Student: What is the target?

Tutor: It is the UPF0122 protein PNBC_05055 from Bacillota, or possibly one domain of it.

Student: These are the sequences we start from.

Target: MSQEDRLEKTNRINLLFDFYEHLLTEKQQTFLKYYFHDDFSLGEIAAEFKISRQAVYEHIKRAEQVLDMYEEKLNLLQKYDRRMEELEQLRQLVLTAVVLAEDKQNMITILDRLQVYE

Starting minibinder, 72 residues: MSRRERRVRQLEKLIRFLAAQGDEEALDILLKIVLGPGSGVRASDFKNAKEMAEVLADALEELDAAEADEDN

The two are predicted to dock like this:
Amino acid sequence: MSQEDRLEKTNRINLLFDFYEHLLTEKQQTFLKYYFHDDFSLGEIAAEFKISRQAVYEHIKRAEQVLDMYEEKLNLLQKYDRRMEELEQLRQLVLTAVVLAEDKQNMITILDRLQVYE
Amino acid sequence: MSRRERRVRQLEKLIRFLAAQGDEEALDILLKIVLGPGSGVRASDFKNAKEMAEVLADALEELDAAEADEDN
Repeated sequence: MSQEDRLEKTNRINLLFDFYEHLLTEKQQTFLKYYFHDDFSLGEIAAEFKISRQAVYEHIKRAEQVLDMYEEKLNLLQKYDRRMEELEQLRQLVLTAVVLAEDKQNMITILDRLQVYE
Repeated sequence: MSRRERRVRQLEKLIRFLAAQGDEEALDILLKIVLGPGSGVRASDFKNAKEMAEVLADALEELDAAEADEDN
């Protein structure tokens, strides 16, 4: 797995976590935060929780699978990505539109607010 | 605010979002995942999003407790 692929996986897991964290158990949230948010190693997590590195890996893998299952069923990230693509298309139309400068700025301001990830 | 209160509020927000999109199938799927496939509970069984969120939160708290015991 390339370094670029690992970064993409971490980014994806963090986005899924932002959508689904409240549907995870406390333990699942904790292991994902240590590993993906705080970048602790499996050994460091194992020492913290006094379990084996293999057990830590299994907890993390299970938590990832739960996130993937929620996305497969609910598609919140996919819907978000679609909305962002549509807003970017609208932004390009606004940037090229022949309208009053004040109106254009107001439209860009609205788009900036709509494109902020929550 | 307590951990449970925060979870209920966030689950209510998710439920209201899916309901506003007319996505009752997604709500039924969410219930099936959290409560288990044999529960038979549907979104239409609840008066409102808060009631559903509280039931989901209760189920997640049971899972929290079971997993806490797992490593002890």

Where does the binder sit?

Tutor: Its three helices meet a mostly helical site that includes target residues His22 to Lys27 and Met69 to Lys79. All structures and changes in binding here are predictions, not measurements.

Student: What happens when we swap binder Gln10 to Gly, in helix 1?

Tutor: The candidate ranks better and becomes the incumbent, the design to beat. Gln10 rests against target His22, which Gly hardly reaches. Removing the side chain may relieve crowding.

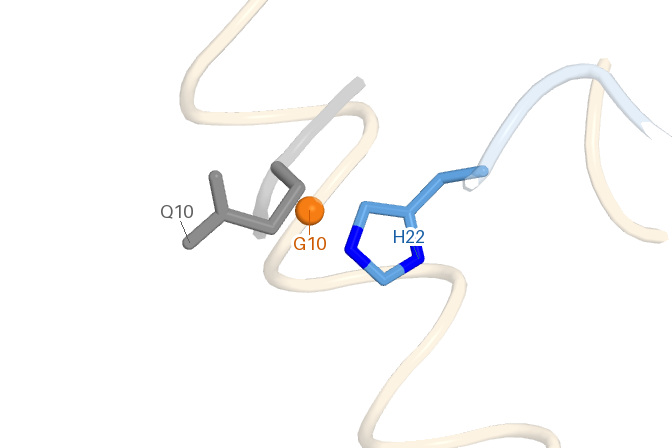
Gln10 to Gly beside target His22, with the old side chain gray, the new one orange and target residues blue. Each close-up shows one of several predicted models, with close polar atoms joined by dashes; the text counts only contacts that most of the models share.

Student: And Asp71 to Asn, in helix 3?

Tutor: Predicted binding is about level, so Asp stays. Neutral Asn gives up a salt bridge to target Lys27 and a hydrogen bond to target His59, suggesting that these links near the binder's end add little.

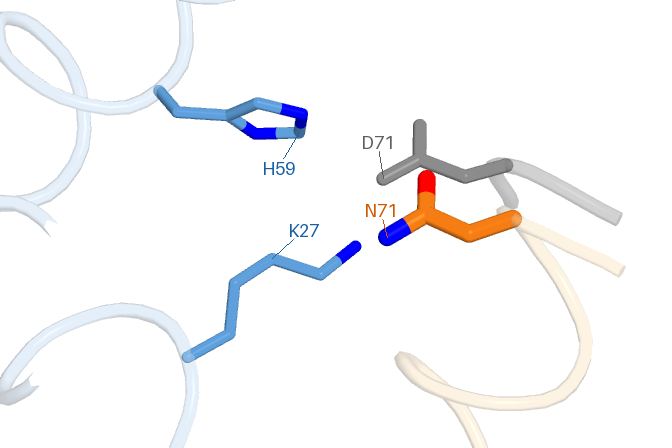
Asp71 to Asn, with target Lys27 and His59.

Student: What about Leu11 to Phe, in helix 1?

Tutor: That brings a large predicted loss. Leu11 nestles against target His22 and Leu23, whereas with Phe the binder cannot be placed reliably. The ring is probably too bulky.

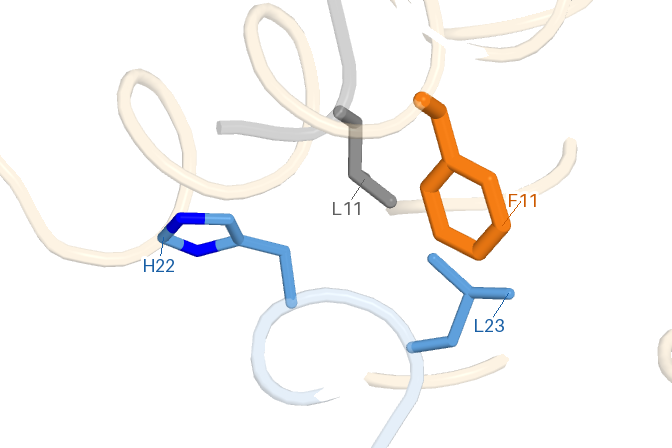
Leu11 to Phe, with target His22 and Leu23.

Student: Glu67 to Asp, in helix 3?

Tutor: The ranking hardly moves, and Glu remains. The shorter acid keeps its contacts with target Thr25 and Lys27 but drops a hydrogen bond to target Gln28. Meanwhile, binder Arg7 gains one to the backbone of target His22.

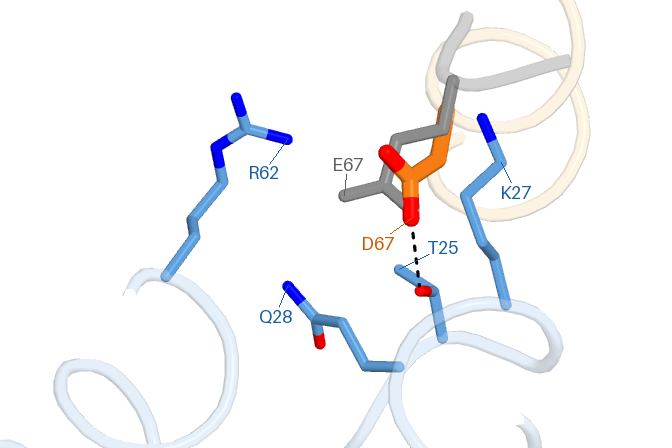
Glu67 to Asp, with target Thr25, Lys27, Gln28 and Arg62.

Student: Suppose we pair Arg3 to Ile, in helix 1, with Ala26 to Ser, in helix 2.

Tutor: The modelled interaction is much the same, so neither is kept. Ile still lies against target Glu26 but cannot form Arg's salt bridge. Ser, like Ala, only grazes target Leu74, and also brushes target Lys79.

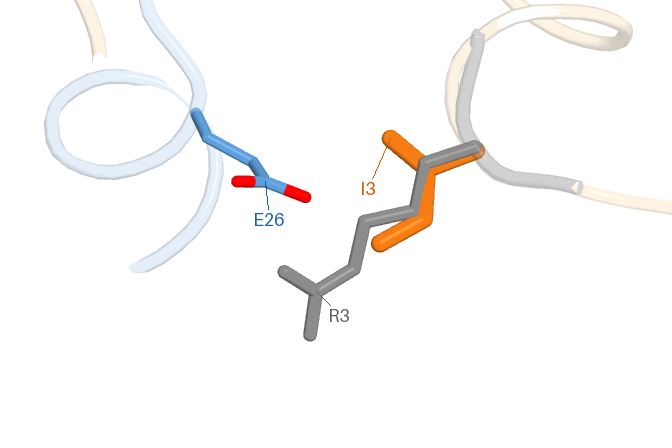
Arg3 to Ile, with target Glu26.

Student: How does Leu18 to Ile fare, in helix 1?

Tutor: It is predicted to bind more tightly and becomes the incumbent. Leu only skims target Leu76, while Ile, which branches closer to the backbone, settles against it. Binder Phe17 shifts from that residue to target Phe19, and binder Leu30 picks up target Leu74, so the hydrophobic surfaces may fit better together.

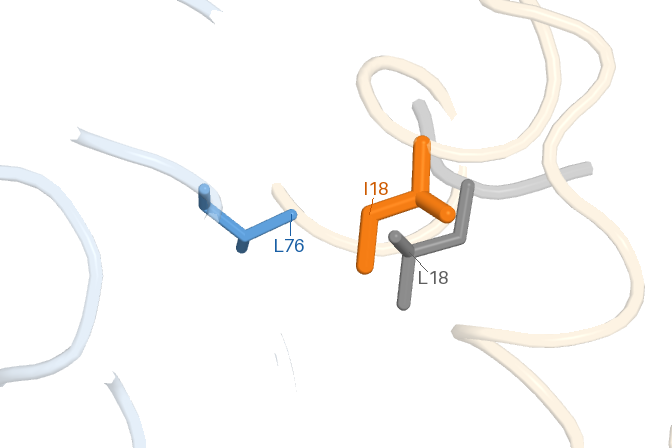
Leu18 to Ile, with target Leu76.

Student: What of Arg7 to Trp with Gly10 to Asn, both in helix 1?

Tutor: This candidate is expected to be a weaker binder. Arg7 hydrogen-bonds to the backbone of target His22 and Leu24, but Trp keeps only the His22 bond. Asn puts a side chain back against His22, and binder Leu11 loses target Leu23. Either swap could be responsible.

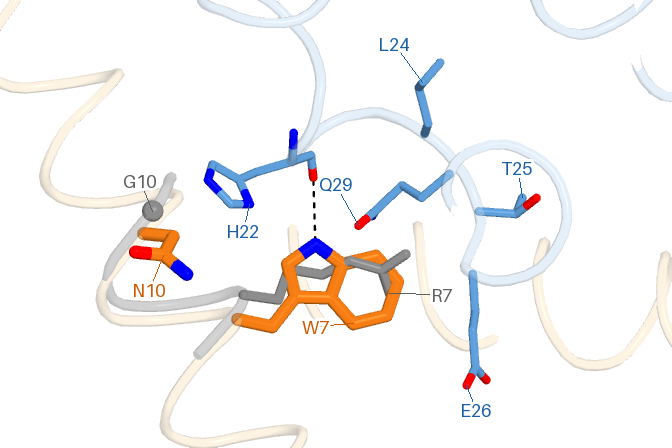
Arg7 to Trp and Gly10 to Asn, with target His22, Leu24, Thr25, Glu26 and Gln29.

Student: Leu63 to Met plus Glu70 to Leu, in helix 3?

Tutor: There is no clear predicted change, and the incumbent stands. Met, like Leu, scarcely meets target Thr25. Replacing Glu70 removes a salt bridge to target Arg62, which appears dispensable.

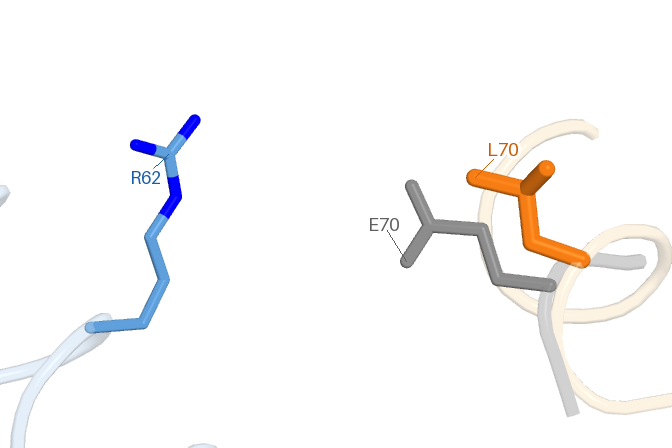
Glu70 to Leu, with target Arg62.

Student: And Asp64 to Ser, in the same helix?

Tutor: It ranks about equally, so Asp stays. Ser preserves the contact with target Thr25 and the hydrogen bond to target Glu26's backbone. It removes a negative charge near Glu26 but also lies less closely against that residue, and the effects may cancel.

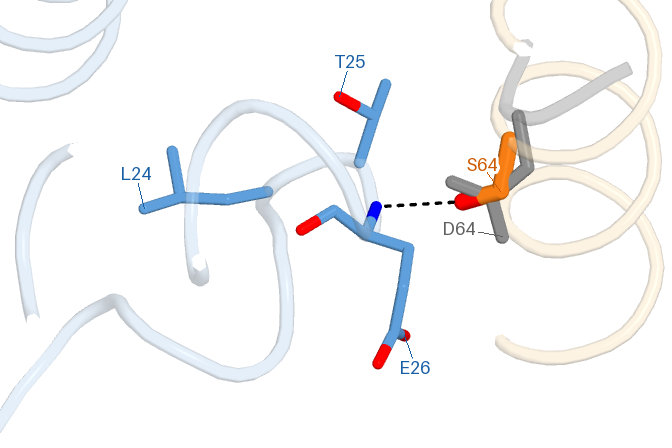
Asp64 to Ser, with target Leu24, Thr25 and Glu26.

Student: How about Phe17 to Tyr, in helix 1, with Asp23 to Glu, in the following loop?

Tutor: Predicted binding holds steady, and neither is adopted. Tyr keeps Phe's contact with target Phe19, loses target Tyr117 and adds a hydrogen bond to target Arg83. Glu retains Asp's salt bridge to target Lys79 and leans against that residue too.

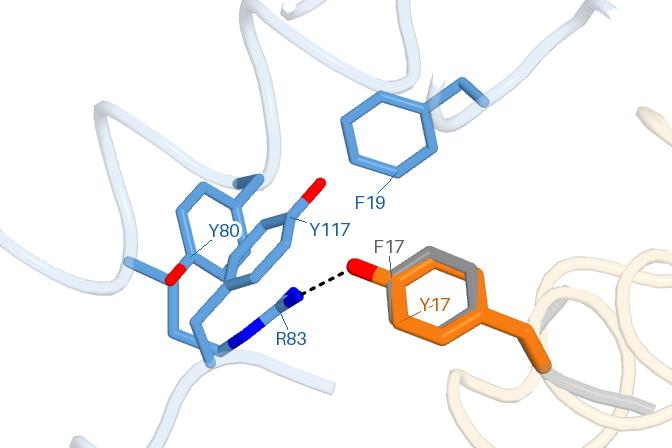
Phe17 to Tyr, with target Phe19, Tyr80, Arg83 and Tyr117.

Student: Ile18 to Thr, in helix 1, with Leu30 to Val, in helix 2?

Tutor: The modelled interaction gets weaker. Smaller, polar Thr largely lets go of target Leu76, while Val still reaches target Leu23 and Leu74. Less hydrophobic coverage is a plausible cause, though the swaps cannot be separated.

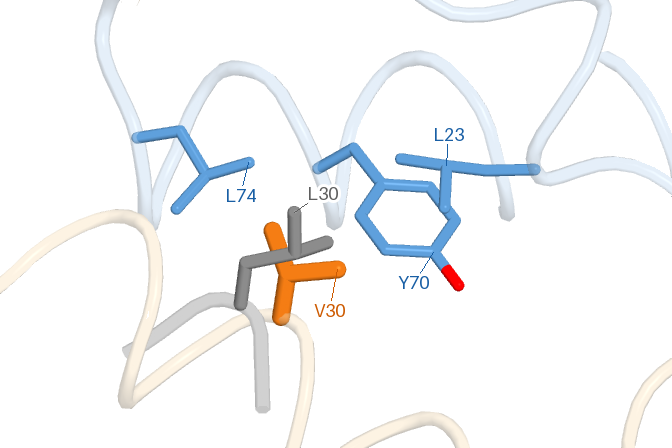
Leu30 to Val, with target Leu23, Tyr70 and Leu74.

Student: What if Phe17 to Tyr comes with Leu60 to Val, in helix 3?

Tutor: That gives a predicted gain, and both enter the incumbent. Tyr again trades target Tyr117 for a hydrogen bond to target Arg83, and Val keeps Leu's contact with target Leu23. Binder Arg7 now also rests on target His22 and forms a salt bridge with target Glu26. Tyr brought no gain in its earlier pairing, so Val may matter, but neither swap appears alone.

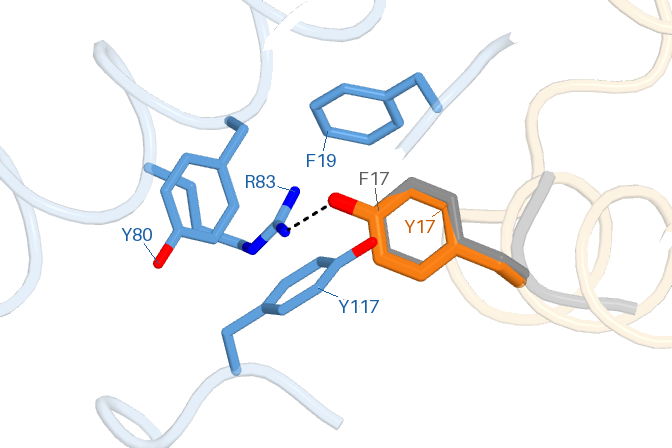
Phe17 to Tyr, with target Phe19, Tyr80, Arg83 and Tyr117.

Student: Arg7 to Ala, in helix 1, together with Ile29 to Trp, in helix 2?

Tutor: The candidate is predicted to bind far more weakly. Ala loses both of Arg's hydrogen bonds to the target backbone and its salt bridge to target Glu26. Trp keeps Ile's contacts with target Lys73 and Leu74 and adds target Tyr70. Losing Arg's network is a likely cause, but Trp's bulk could also contribute.

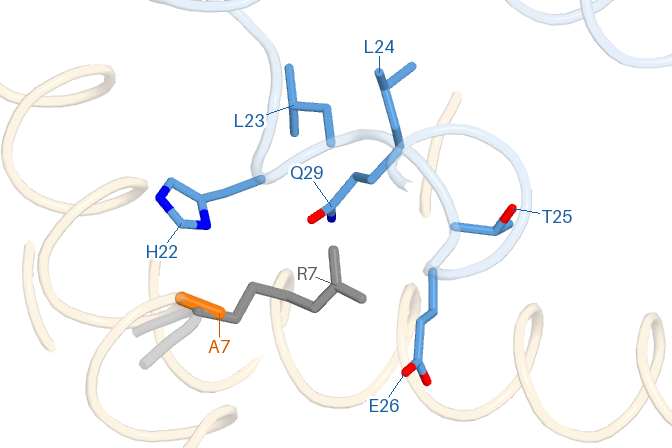
Arg7 to Ala, with target His22, Leu23, Leu24, Thr25, Glu26 and Gln29.

Student: What does Tyr17 to Val do?

Tutor: It ranks worse. Val makes no lasting contact with the target, giving up both Phe19 and Arg83, and binder Gln21 loses its own hydrogen bond to Arg83. The position seems to need an aromatic ring's reach.

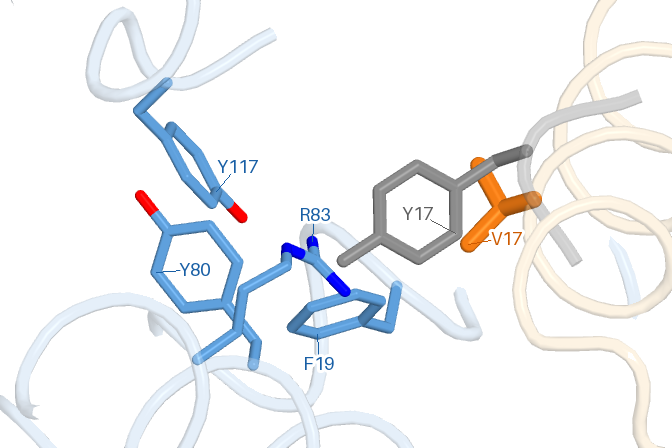
Tyr17 to Val, with target Phe19, Tyr80, Arg83 and Tyr117.

Student: And Ile18 back to Leu?

Tutor: The result is a predicted loss. Both side chains meet target Leu76 this time, so the contacts do not explain it, but it agrees with the earlier preference for Ile.

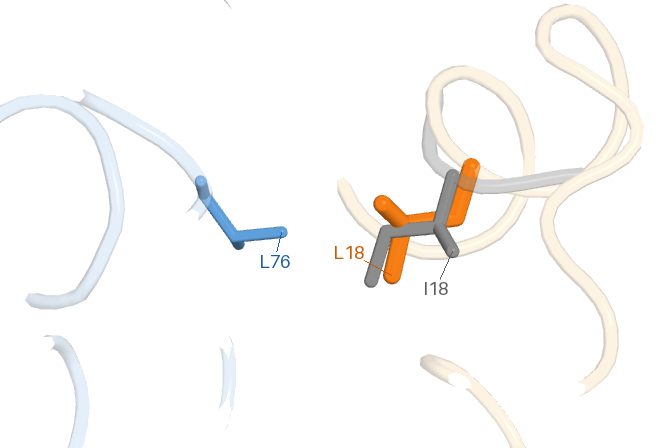
Ile18 to Leu, with target Leu76.

Student: Leu63 to Phe, in helix 3?

Tutor: The ranking is essentially unchanged, so Leu stays. Even the larger ring only brushes target Thr25. Binder Arg7 loses its salt bridge to target Glu26 at no evident cost, hinting that its backbone hydrogen bonds matter more.

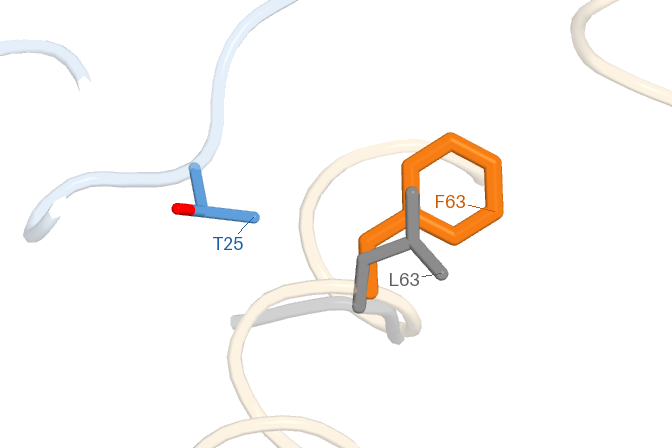
Leu63 to Phe, with target Thr25.

Student: Which design comes out best overall?

Tutor: The incumbent carrying Gln10 to Gly, Phe17 to Tyr, Leu18 to Ile and Leu60 to Val. It ranks far better than the start, and its interface is predicted with confidence.

Final sequence: MSRRERRVRGLEKLIRYIAAQGDEEALDILLKIVLGPGSGVRASDFKNAKEMAEVLADAVEELDAAEADEDN

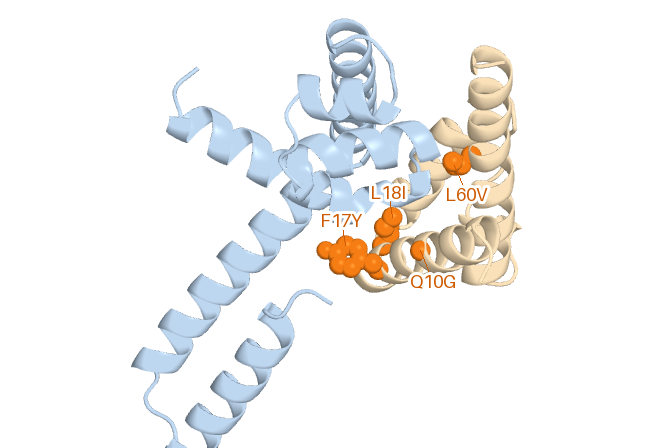
The whole final complex, with the target pale blue, the binder pale orange and side chains that differ from the start as orange spheres.

Student: So what does this target want from a binder?

Tutor: The predictions favor well-fitted hydrophobic side chains: binder Leu11 against target His22 and Leu23, Ile18 against target Leu76, and an aromatic ring at binder position 17 against target Phe19, with Tyr also reaching Arg83. Binder Ile29, Leu30, Ile33, Val34 and Val60 cover target Leu23 and the patch from Met69 to Leu74, though none is probed alone.

They also favor Gly at binder position 10 and Arg7 bonded to the target backbone, although Arg7 is only ever swapped alongside another residue. Binder positions 3, 63, 64, 67, 70 and 71 tolerate the swaps tried, and several salt bridges look optional. The predictions argue against Phe at binder position 11, Val at 17 and Leu at 18, and, less certainly, against Thr at 18 or replacing Arg7.